The target is riboflavin kinase from Methanobacteriales.

Target sequence: MRLNGEVTTGLGKAAFFLSQDFYVENFIANCGFKPFPGTLNVIVDDKYLKEINEVKDNCENIIEPDEGFGAVKYIKAVLNDEINGAIVFPAKTQHTENYLEFIAEAKLRDELNLEDGDTVTIEF

Starting antibody Fv, with each chain numbered sequentially: VH: QITLKESGPTLVKPTQTLTLTCTFSGFPADSDDELLSWIRQPPGKALEWLASILDEDTKRNNPSLKSRLTVTKDTSKNQVVLTMTNMDPVDTATYYCARIDLANPDSRAFDIWGQGTLVTVSS VL: DIQMTQSPSSLSTSVGDRVTITCRASQDVSDFLAWYQQKPGKAPKLLIYAADSLQSGVASRFSGSGSGTDFTFTISSLQPEDVATYFCQQGYSFPFTFGQGTKLEIK

Modelled complex:
């Protein structure tokens, strides 16, 4: 799937908790990178929601915590045809489904000189 | 306007259980932007983070205190409660309730603090 | 745990002087570093977050810099009301940890 979205601010909750040693070790083992302790947050057009929900519902990539932390689904993805990372879906999100959280090894705002409102492309 | 206020006993005896309450206002009790935390400061010493809670499924305790800590959030009373078992004189400190604003992805800092409450652990 | 080490432990200087305090983290904390001011009997006050961002309502004479493991806090021109203890905190990972503090006094 390939989609375009706009960078947004103020949504670091999942990345804040996902940056802890438990999740980091799982991302190294399963995805091959140590995530930067923050997400790139992206709002996508509602036209993508049905397909995103189908991908999320059929996702078999799950990090199951062993100490009562929430489970996280993830999908390996490529940002702007150049940056390898993953889309993360926390088990209980309070955001709208048109809101995606992308993780990578680099701080993507700095690496790509991104600001709010900039368009990015995610392929997964 | 966000406010945090600590309440509880000021004197406990060794081995007793301490229960402290942080009463909060100025944001919805079920907000997922307000990471409420307990932090203590022994007299003349560095601050020590004890626990953080967003909700009952999303919370952390300082591993150095093992199972001595329980943190809970009561949204009906706008309260976060810290329970600390087996108190010892070395646990004498000022105990603070403090907030991290999770809506600011760059913050990771405690921008709002309660006044603190001194807890003395003494025979 | 990430250890935060401040230098100096105490400092005595004159009104109008430039004050510099350093903080070193035992491992990379990116820019998730905060600086606090604490006066006797009071709760800490956040001055700087994200290494170099000034908290709302804080005087512009306070500033911070650095990333990774080495951080600097500066008061450009010391004022009488700046007598306090200053300390850093990393927000990179749990457990959040604080420096031991720097006590600032006026000669």
């Amino acid at each position: 799937m390939r989609l375009n979205g706009e960078v947004t601010t103020g949504l670091g909750k999942a990345a804040f908790f996902l940056s802890q040693d438990f999740y980091v070790e799982n991302f190294i083992a399963n995805c091959g990178f140590k995530p930067f302790p923050g997400t790139l947050n992206v709002i996508v057009d509602d036209k993508y929601l049905k397909e995103i929900n189908e991908v999320k519902d059929n996702c078999e990539n799950i990090i199951e915590p062993d100490e009562g932390f929430g489970a996280v689904k993830y999908i390996k993805a490529v940002l702007n045809d150049e940056i390898n990372g993953a889309i993360v879906f926390p088990a209980k999100t309070q955001h709208t489904e048109n809101y995606l959280e992308f993780i990578a090894e680099a701080k993507l705002r700095d690496e790509l000189n991104l600001e709010d409102g900039d368009t990015v492309t995610i392929e997964f | 306007q966000i406010t945090l206020k600590e309440s509880g006993p000021t004197l406990v005896k060794p081995t007793q259980t301490l229960t402290l309450t942080c009463t909060f206002s100025g944001f919805p009790a079920d907000s997922d932007d307000e990471l409420l935390s307990w932090i203590r400061q022994p007299p003349g010493k560095a601050l020590e983070w004890l626990a953080s809670i967003l909700d009952e499924d999303t919370k952390r305790n300082n591993p150095s205190l093992k199972s001595r800590l329980t943190v809970t959030k009561d949204t009906s009373k706008n309260q976060v409660v810290l329970t600390m078992t087996n108190m010892d004189p070395v646990d004498t400190a000022t105990y603070y309730c403090a907030r991290i604003d999770l809506a600011n992805p760059d913050s990771r800092a405690f921008d709002i603090w309660g006044q603190g409450t001194l807890v003395t652990v003494s025979s | 745990d990430i250890q935060m080490t401040q230098s100096p432990s105490s400092l005595s200087t004159s009104v109008g002087d430039r004050v510099t305090i350093t903080c070193r983290a035992s491992q990379d904390v990116s820019d998730f570093l905060a600086w606090y001011q604490q006066k006797p009997g009071k709760a800490p006050k956040l001055l700087i977050y994200a290494a170099d961002s000034l908290q709302s309502g804080v005087a512009s004479r306070f500033s911070g810099s650095g990333s990774g493991t080495d951080f600097t806090f500066t008061i450009s021109s010391l004022q009488p009301e700046d007598v306090a203890t200053y300390f850093c905190q990393q927000g990179y990972s749990f457990p959040f940890t604080f420096g031991q503090g720097t006590k600032l006094e006026i000669k």

All structures and binding effects described here are computed predictions, not measurements.

Introducing D to E at light-chain position 31 leaves predicted affinity about where it was. The aspartate, in CDR-L1, forms a salt bridge with target K107, and glutamate forms the same bridge. A longer side chain with the same charge seems to add nothing, so the starting design remains the current lead.

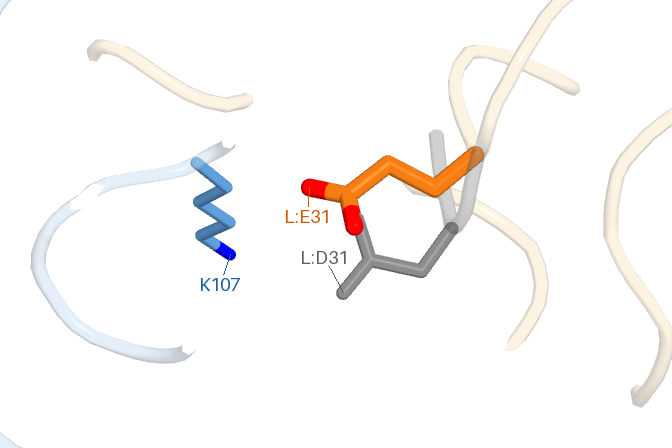
D to E at light-chain position 31, with the old side chain in gray, the new one in orange and target K107 in blue. Only one of the repeated predictions is pictured each time, with dashes for its possible hydrogen bonds; the text follows the consensus of the predictions, so the two can differ.

Y to L at light-chain position 92, together with F to E at light-chain position 94, gives a far better predicted binder than the current lead. Both sit in CDR-L3. Leucine rests against target P37, as tyrosine did. Glutamate keeps the backbone hydrogen bond to target Q20 but gives up the ring's packing against target F16, F17 and Q20. Meanwhile, heavy-chain D32 gains a backbone hydrogen bond to target K13, and heavy-chain L102 reaches target F17. Shedding bulk may let the antibody settle more favorably, though this trial cannot separate the edits. Both are carried forward.

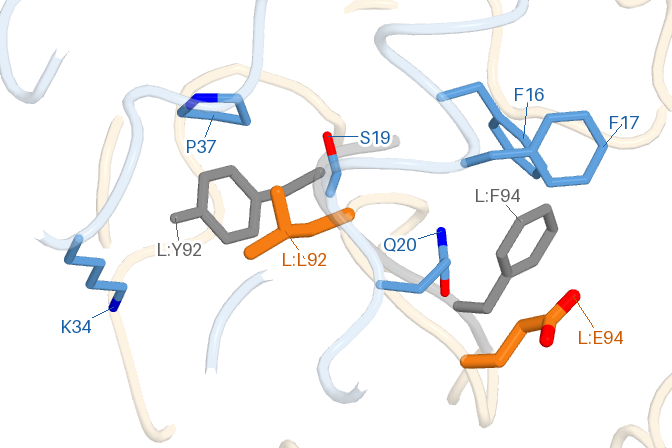
Y to L at light-chain position 92 and F to E at 94, with target F16, F17, Q20 and P37.

With S to K at light-chain position 93 in place, the binder is predicted to outbind the current lead. Serine touches only target Q20. Lysine keeps that contact and extends to target D21, forming a salt bridge that plausibly explains the gain. Elsewhere, heavy-chain R108 gains a hydrogen bond to the backbone of target A15, light-chain L92 gains a backbone hydrogen bond to target Q20, and light-chain E94 meets target F16. The edit is kept.

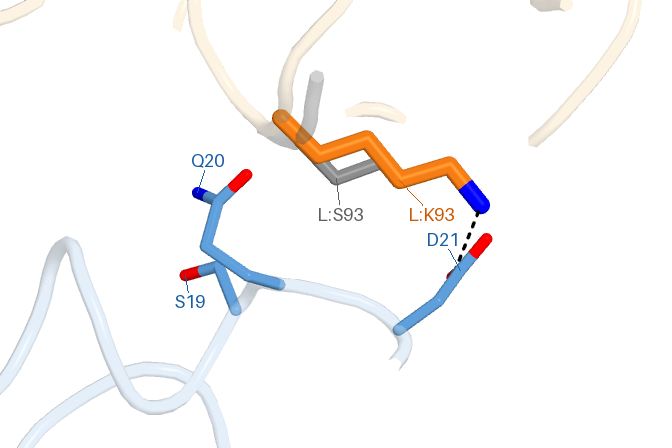
S to K at light-chain position 93, with target S19, Q20 and D21.

In this binder, D to E at heavy-chain position 32 hardly alters modelled binding. Either acid at this CDR-H1 position makes a salt bridge and a backbone hydrogen bond with target K13, so the extra length appears unnecessary. Aspartate stays.

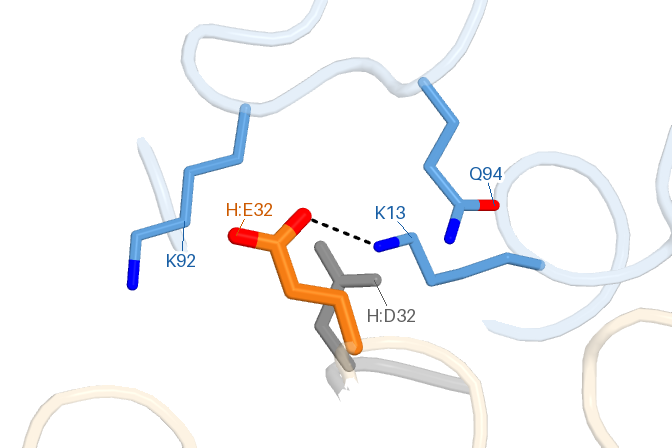
D to E at heavy-chain position 32, with target K13, K92 and Q94.

The variant with D to E at light-chain position 31, now built on the current lead, is about level in predicted affinity. Here aspartate has no stable partner, and glutamate restores the salt bridge to target K107. However, heavy-chain D55 loses its bridge to target K92. The changes may cancel, and the edit is dropped.

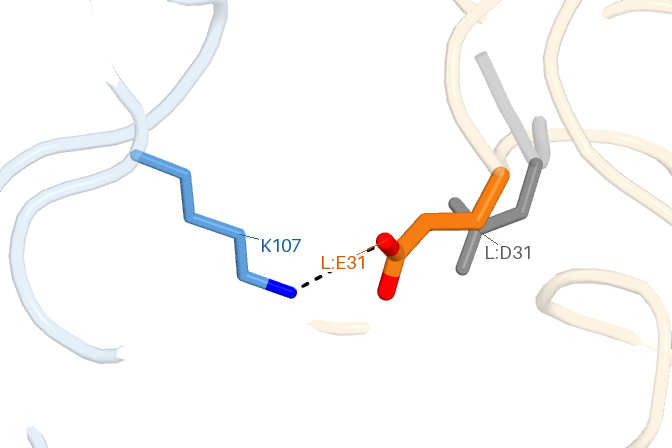
D to E at light-chain position 31, beside target K107.

Introducing D to L at heavy-chain position 57 and R to Y at heavy-chain position 108 sharply lowers predicted affinity. The aspartate, in CDR-H2, only grazes target G68, F69 and K92. The arginine, in CDR-H3, lies against target F16 and hydrogen-bonds to target S19 and the backbone of A15. The variant cannot be placed reliably on the target, so its contacts are unknown. Arginine has more to lose, but either edit could contribute, and neither is kept.

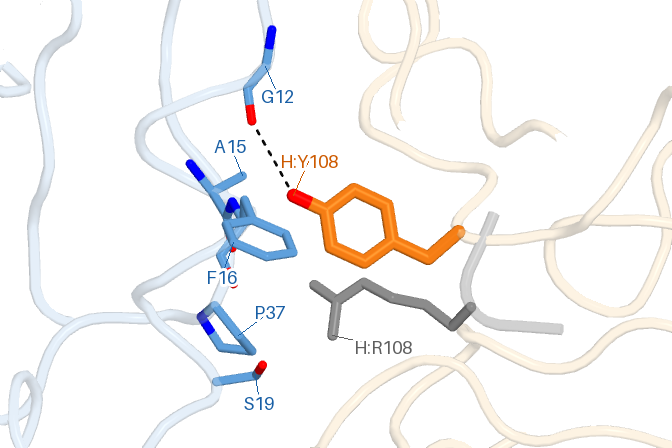
R to Y at heavy-chain position 108, with target A15, F16, S19 and P37.

R to A at heavy-chain position 108, on its own, is predicted to make a far poorer binder than the current lead. Again no dependable structure emerges, but this trial isolates the arginine. Alanine's methyl group has neither its reach nor its hydrogen-bond donors, which probably accounts for the loss. Arginine stays.

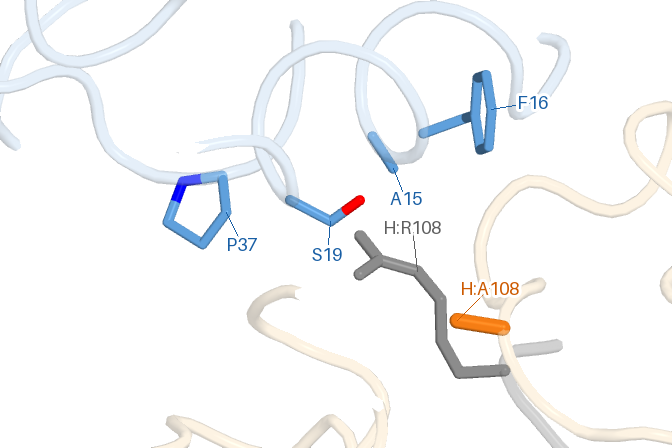
R to A at heavy-chain position 108, with target A15, F16, S19 and P37.

With F to Y at light-chain position 32, the binder is expected to roughly match the current lead. Either ring at this CDR-L1 position lies against target P37, and tyrosine adds a hydrogen bond to that proline's backbone. Such a bond may merely replace one made with water. Phenylalanine is retained.

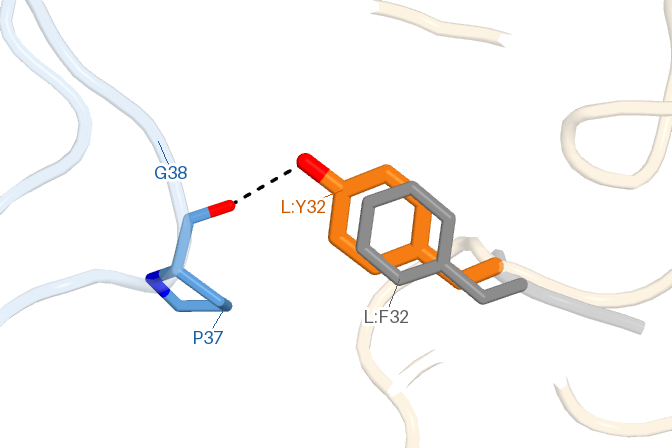
F to Y at light-chain position 32, with target P37 and G38.

In this binder, F to Y at light-chain position 96 reduces predicted binding. The CDR-L3 phenylalanine packs against target F16, whereas tyrosine only brushes F16 and Q20. Neighboring contacts shift too: heavy-chain I100 gains contact with target F16, for example, while light-chain E94 loses it and heavy-chain L54 parts from target F17. The added hydroxyl seems to fit poorly in this nonpolar spot, and the edit is discarded.

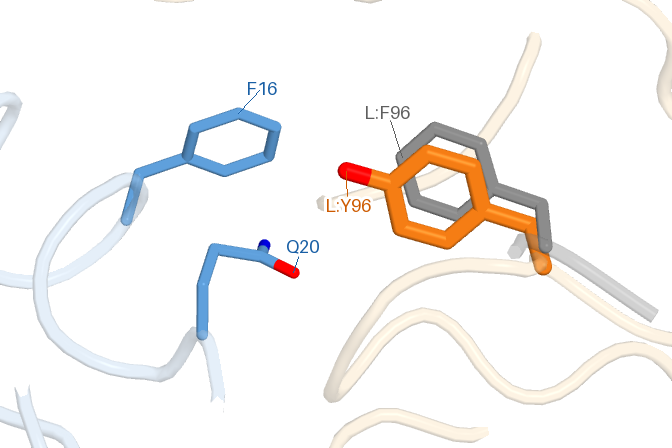
F to Y at light-chain position 96, with target F16 and Q20.

The variant with K to N at light-chain position 93 and E to T at light-chain position 94 shows a loss of predicted affinity. Asparagine replaces the salt bridge to target D21 with a hydrogen bond. Threonine keeps the backbone hydrogen bond to target Q20 but no longer touches F16. Heavy-chain D32 and R60 also lose hydrogen bonds to target K13 and G68, respectively. Lost charge pairing and lost packing could each matter, and the current lead stands.

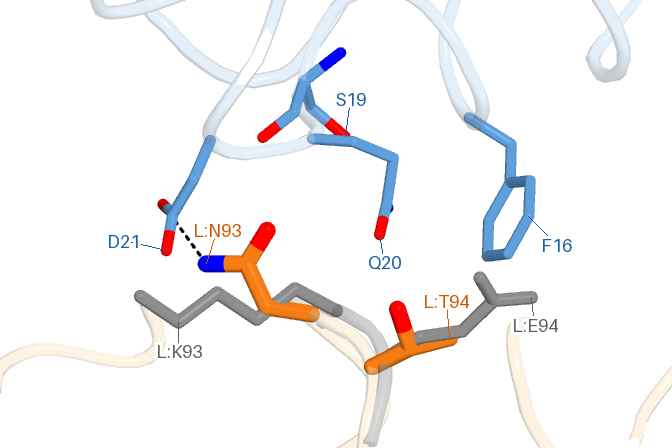
K to N at light-chain position 93 and E to T at 94, with target F16, Q20 and D21.

Introducing R to E at heavy-chain position 108 greatly lowers computed affinity and leaves no trustworthy model of the complex. Glutamate reverses the charge, and its carboxylate cannot donate hydrogen bonds to target A15 or S19. Taken with the alanine and tyrosine variants, this suggests that the site favors arginine's combination of length and donor groups. The edit is rejected.

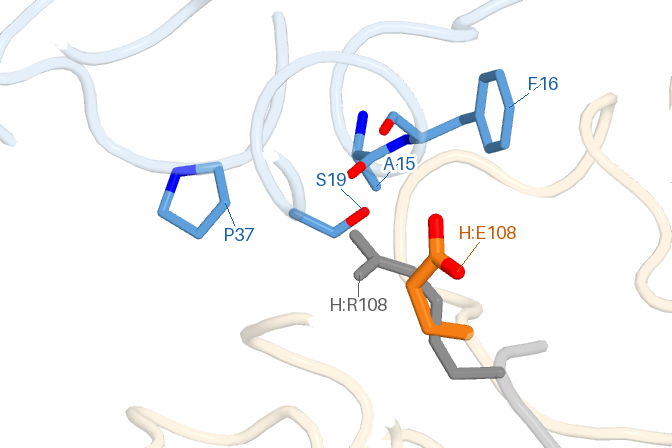
R to E at heavy-chain position 108, with target A15, F16, S19 and P37.

K to L at light-chain position 93, paired with F to L at light-chain position 96, yields a far poorer predicted binder than the current lead. Its placement is too uncertain to read contacts from. Leucine cannot form lysine's salt bridge to target D21, and it offers target F16 no aromatic ring. Either loss could be responsible, and both edits are set aside.

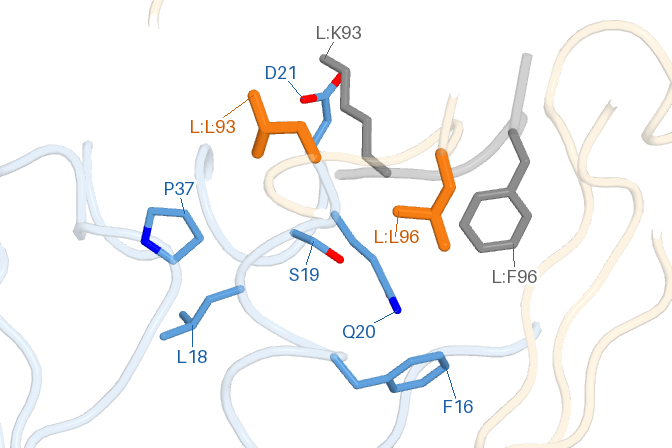
K to L at light-chain position 93 and F to L at 96, with target F16, Q20 and D21.

With L to Y at light-chain position 92, the binder is predicted to be on par with the current lead. Both residues touch target S19 and make a backbone hydrogen bond to Q20. Tyrosine trades contact with target P37 for a backbone hydrogen bond to S19, while heavy-chain P105 picks up target G12. Since restoring the original residue makes little difference, the earlier paired gain probably owes more to light-chain position 94, although light-chain K93 has arrived since. Leucine stays.

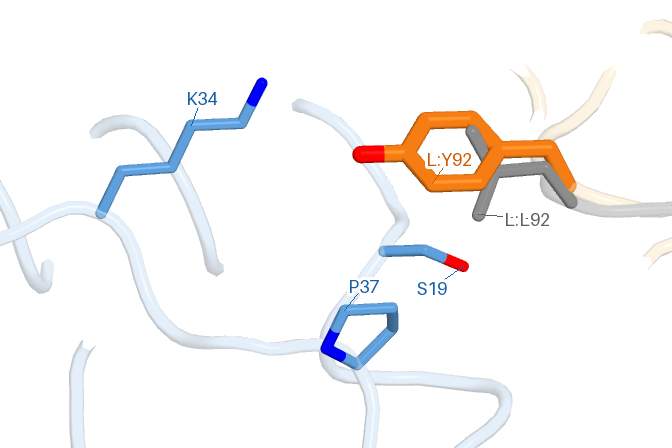
L to Y at light-chain position 92, with target S19, K34 and P37.

In this binder, S to Y at light-chain position 30 boosts predicted binding. The small CDR-L1 serine makes no lasting contact, whereas tyrosine reaches F36 and P37 in a target loop. Aromatic rings pack well against phenylalanine and proline, so the added nonpolar contact likely explains the gain. The edit joins the current lead.

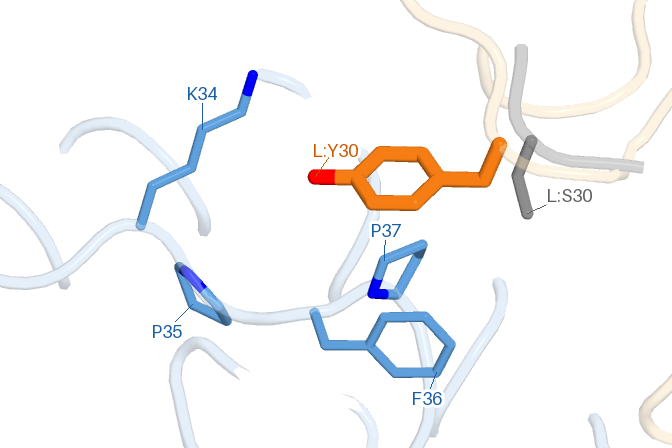
S to Y at light-chain position 30, with target K34, P35, F36 and P37.

The variant with D to E at heavy-chain position 32, made on this updated design, shows about the same predicted affinity. Glutamate preserves the salt bridge and backbone hydrogen bond with target K13 but lacks aspartate's hydrogen bond to target Q94, which therefore seems to matter little. Aspartate is retained.

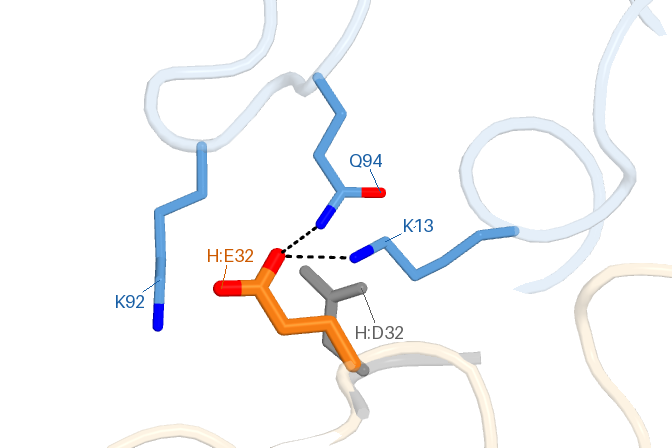
D to E at heavy-chain position 32, with target K13, K92 and Q94.

Introducing L to G at heavy-chain position 54 and K to N at light-chain position 93 lowers predicted affinity. Glycine removes the CDR-H2 side chain that covers target F17, and asparagine again leaves target D21 with only a hydrogen bond. Heavy-chain D33 gains a salt bridge to target K13, but heavy-chain L102 loses its backbone bond to that residue, and light-chain E94 comes off target F16. The edits cannot be judged separately, and neither is kept.

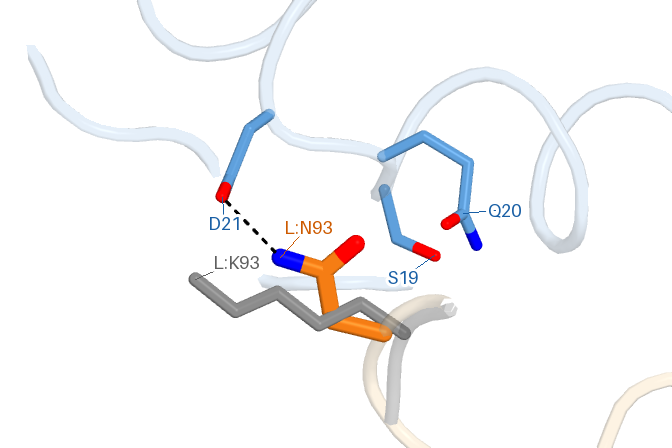
K to N at light-chain position 93, with target S19, Q20 and D21.

The best design overall carries four light-chain edits: S to Y at position 30, Y to L at 92, S to K at 93 and F to E at 94. It is predicted to bind far better than the start, and its interface is modelled with confidence.

Final sequence: VH: QITLKESGPTLVKPTQTLTLTCTFSGFPADSDDELLSWIRQPPGKALEWLASILDEDTKRNNPSLKSRLTVTKDTSKNQVVLTMTNMDPVDTATYYCARIDLANPDSRAFDIWGQGTLVTVSS VL: DIQMTQSPSSLSTSVGDRVTITCRASQDVYDFLAWYQQKPGKAPKLLIYAADSLQSGVASRFSGSGSGTDFTFTISSLQPEDVATYFCQQGLKEPFTFGQGTKLEIK

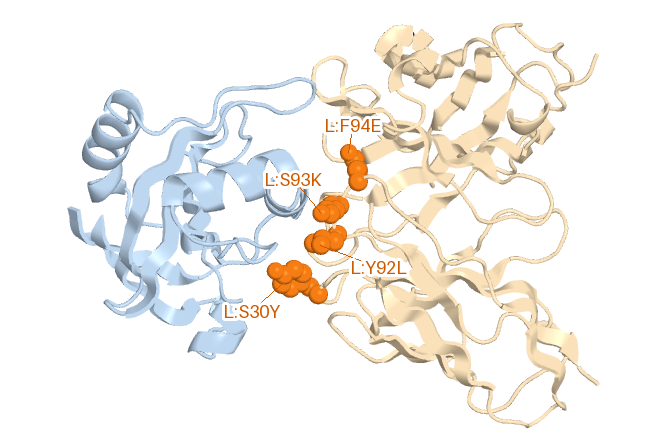
The final complex, with the target in pale blue, the binder in pale orange and the side chains that differ from the start as orange spheres.

The predictions favor a binder that surrounds the target's helical F16 and F17 with nonpolar side chains, here heavy-chain L35, L54 and L102 and light-chain F96. The clearest preference is for arginine at heavy-chain position 108, lying against target F16 while hydrogen-bonding to S19 and the backbones of A15 and P37. Around this core, they favor complementary charges, with lysine at light-chain position 93 facing target D21 and either acid at heavy-chain position 32 facing target K13. Tyrosine at light-chain position 30 extends the interface over target F36 and P37, and glutamate appears to suit light-chain position 94, though it is never tested alone.

Light-chain positions 31, 32 and 92 tolerate the alternatives tried. The predictions argue against replacing heavy-chain R108 or adding a hydroxyl to light-chain F96 and, on the evidence of paired edits only, against removing the charge of light-chain K93 or shrinking the side chains that cover target F16 and F17.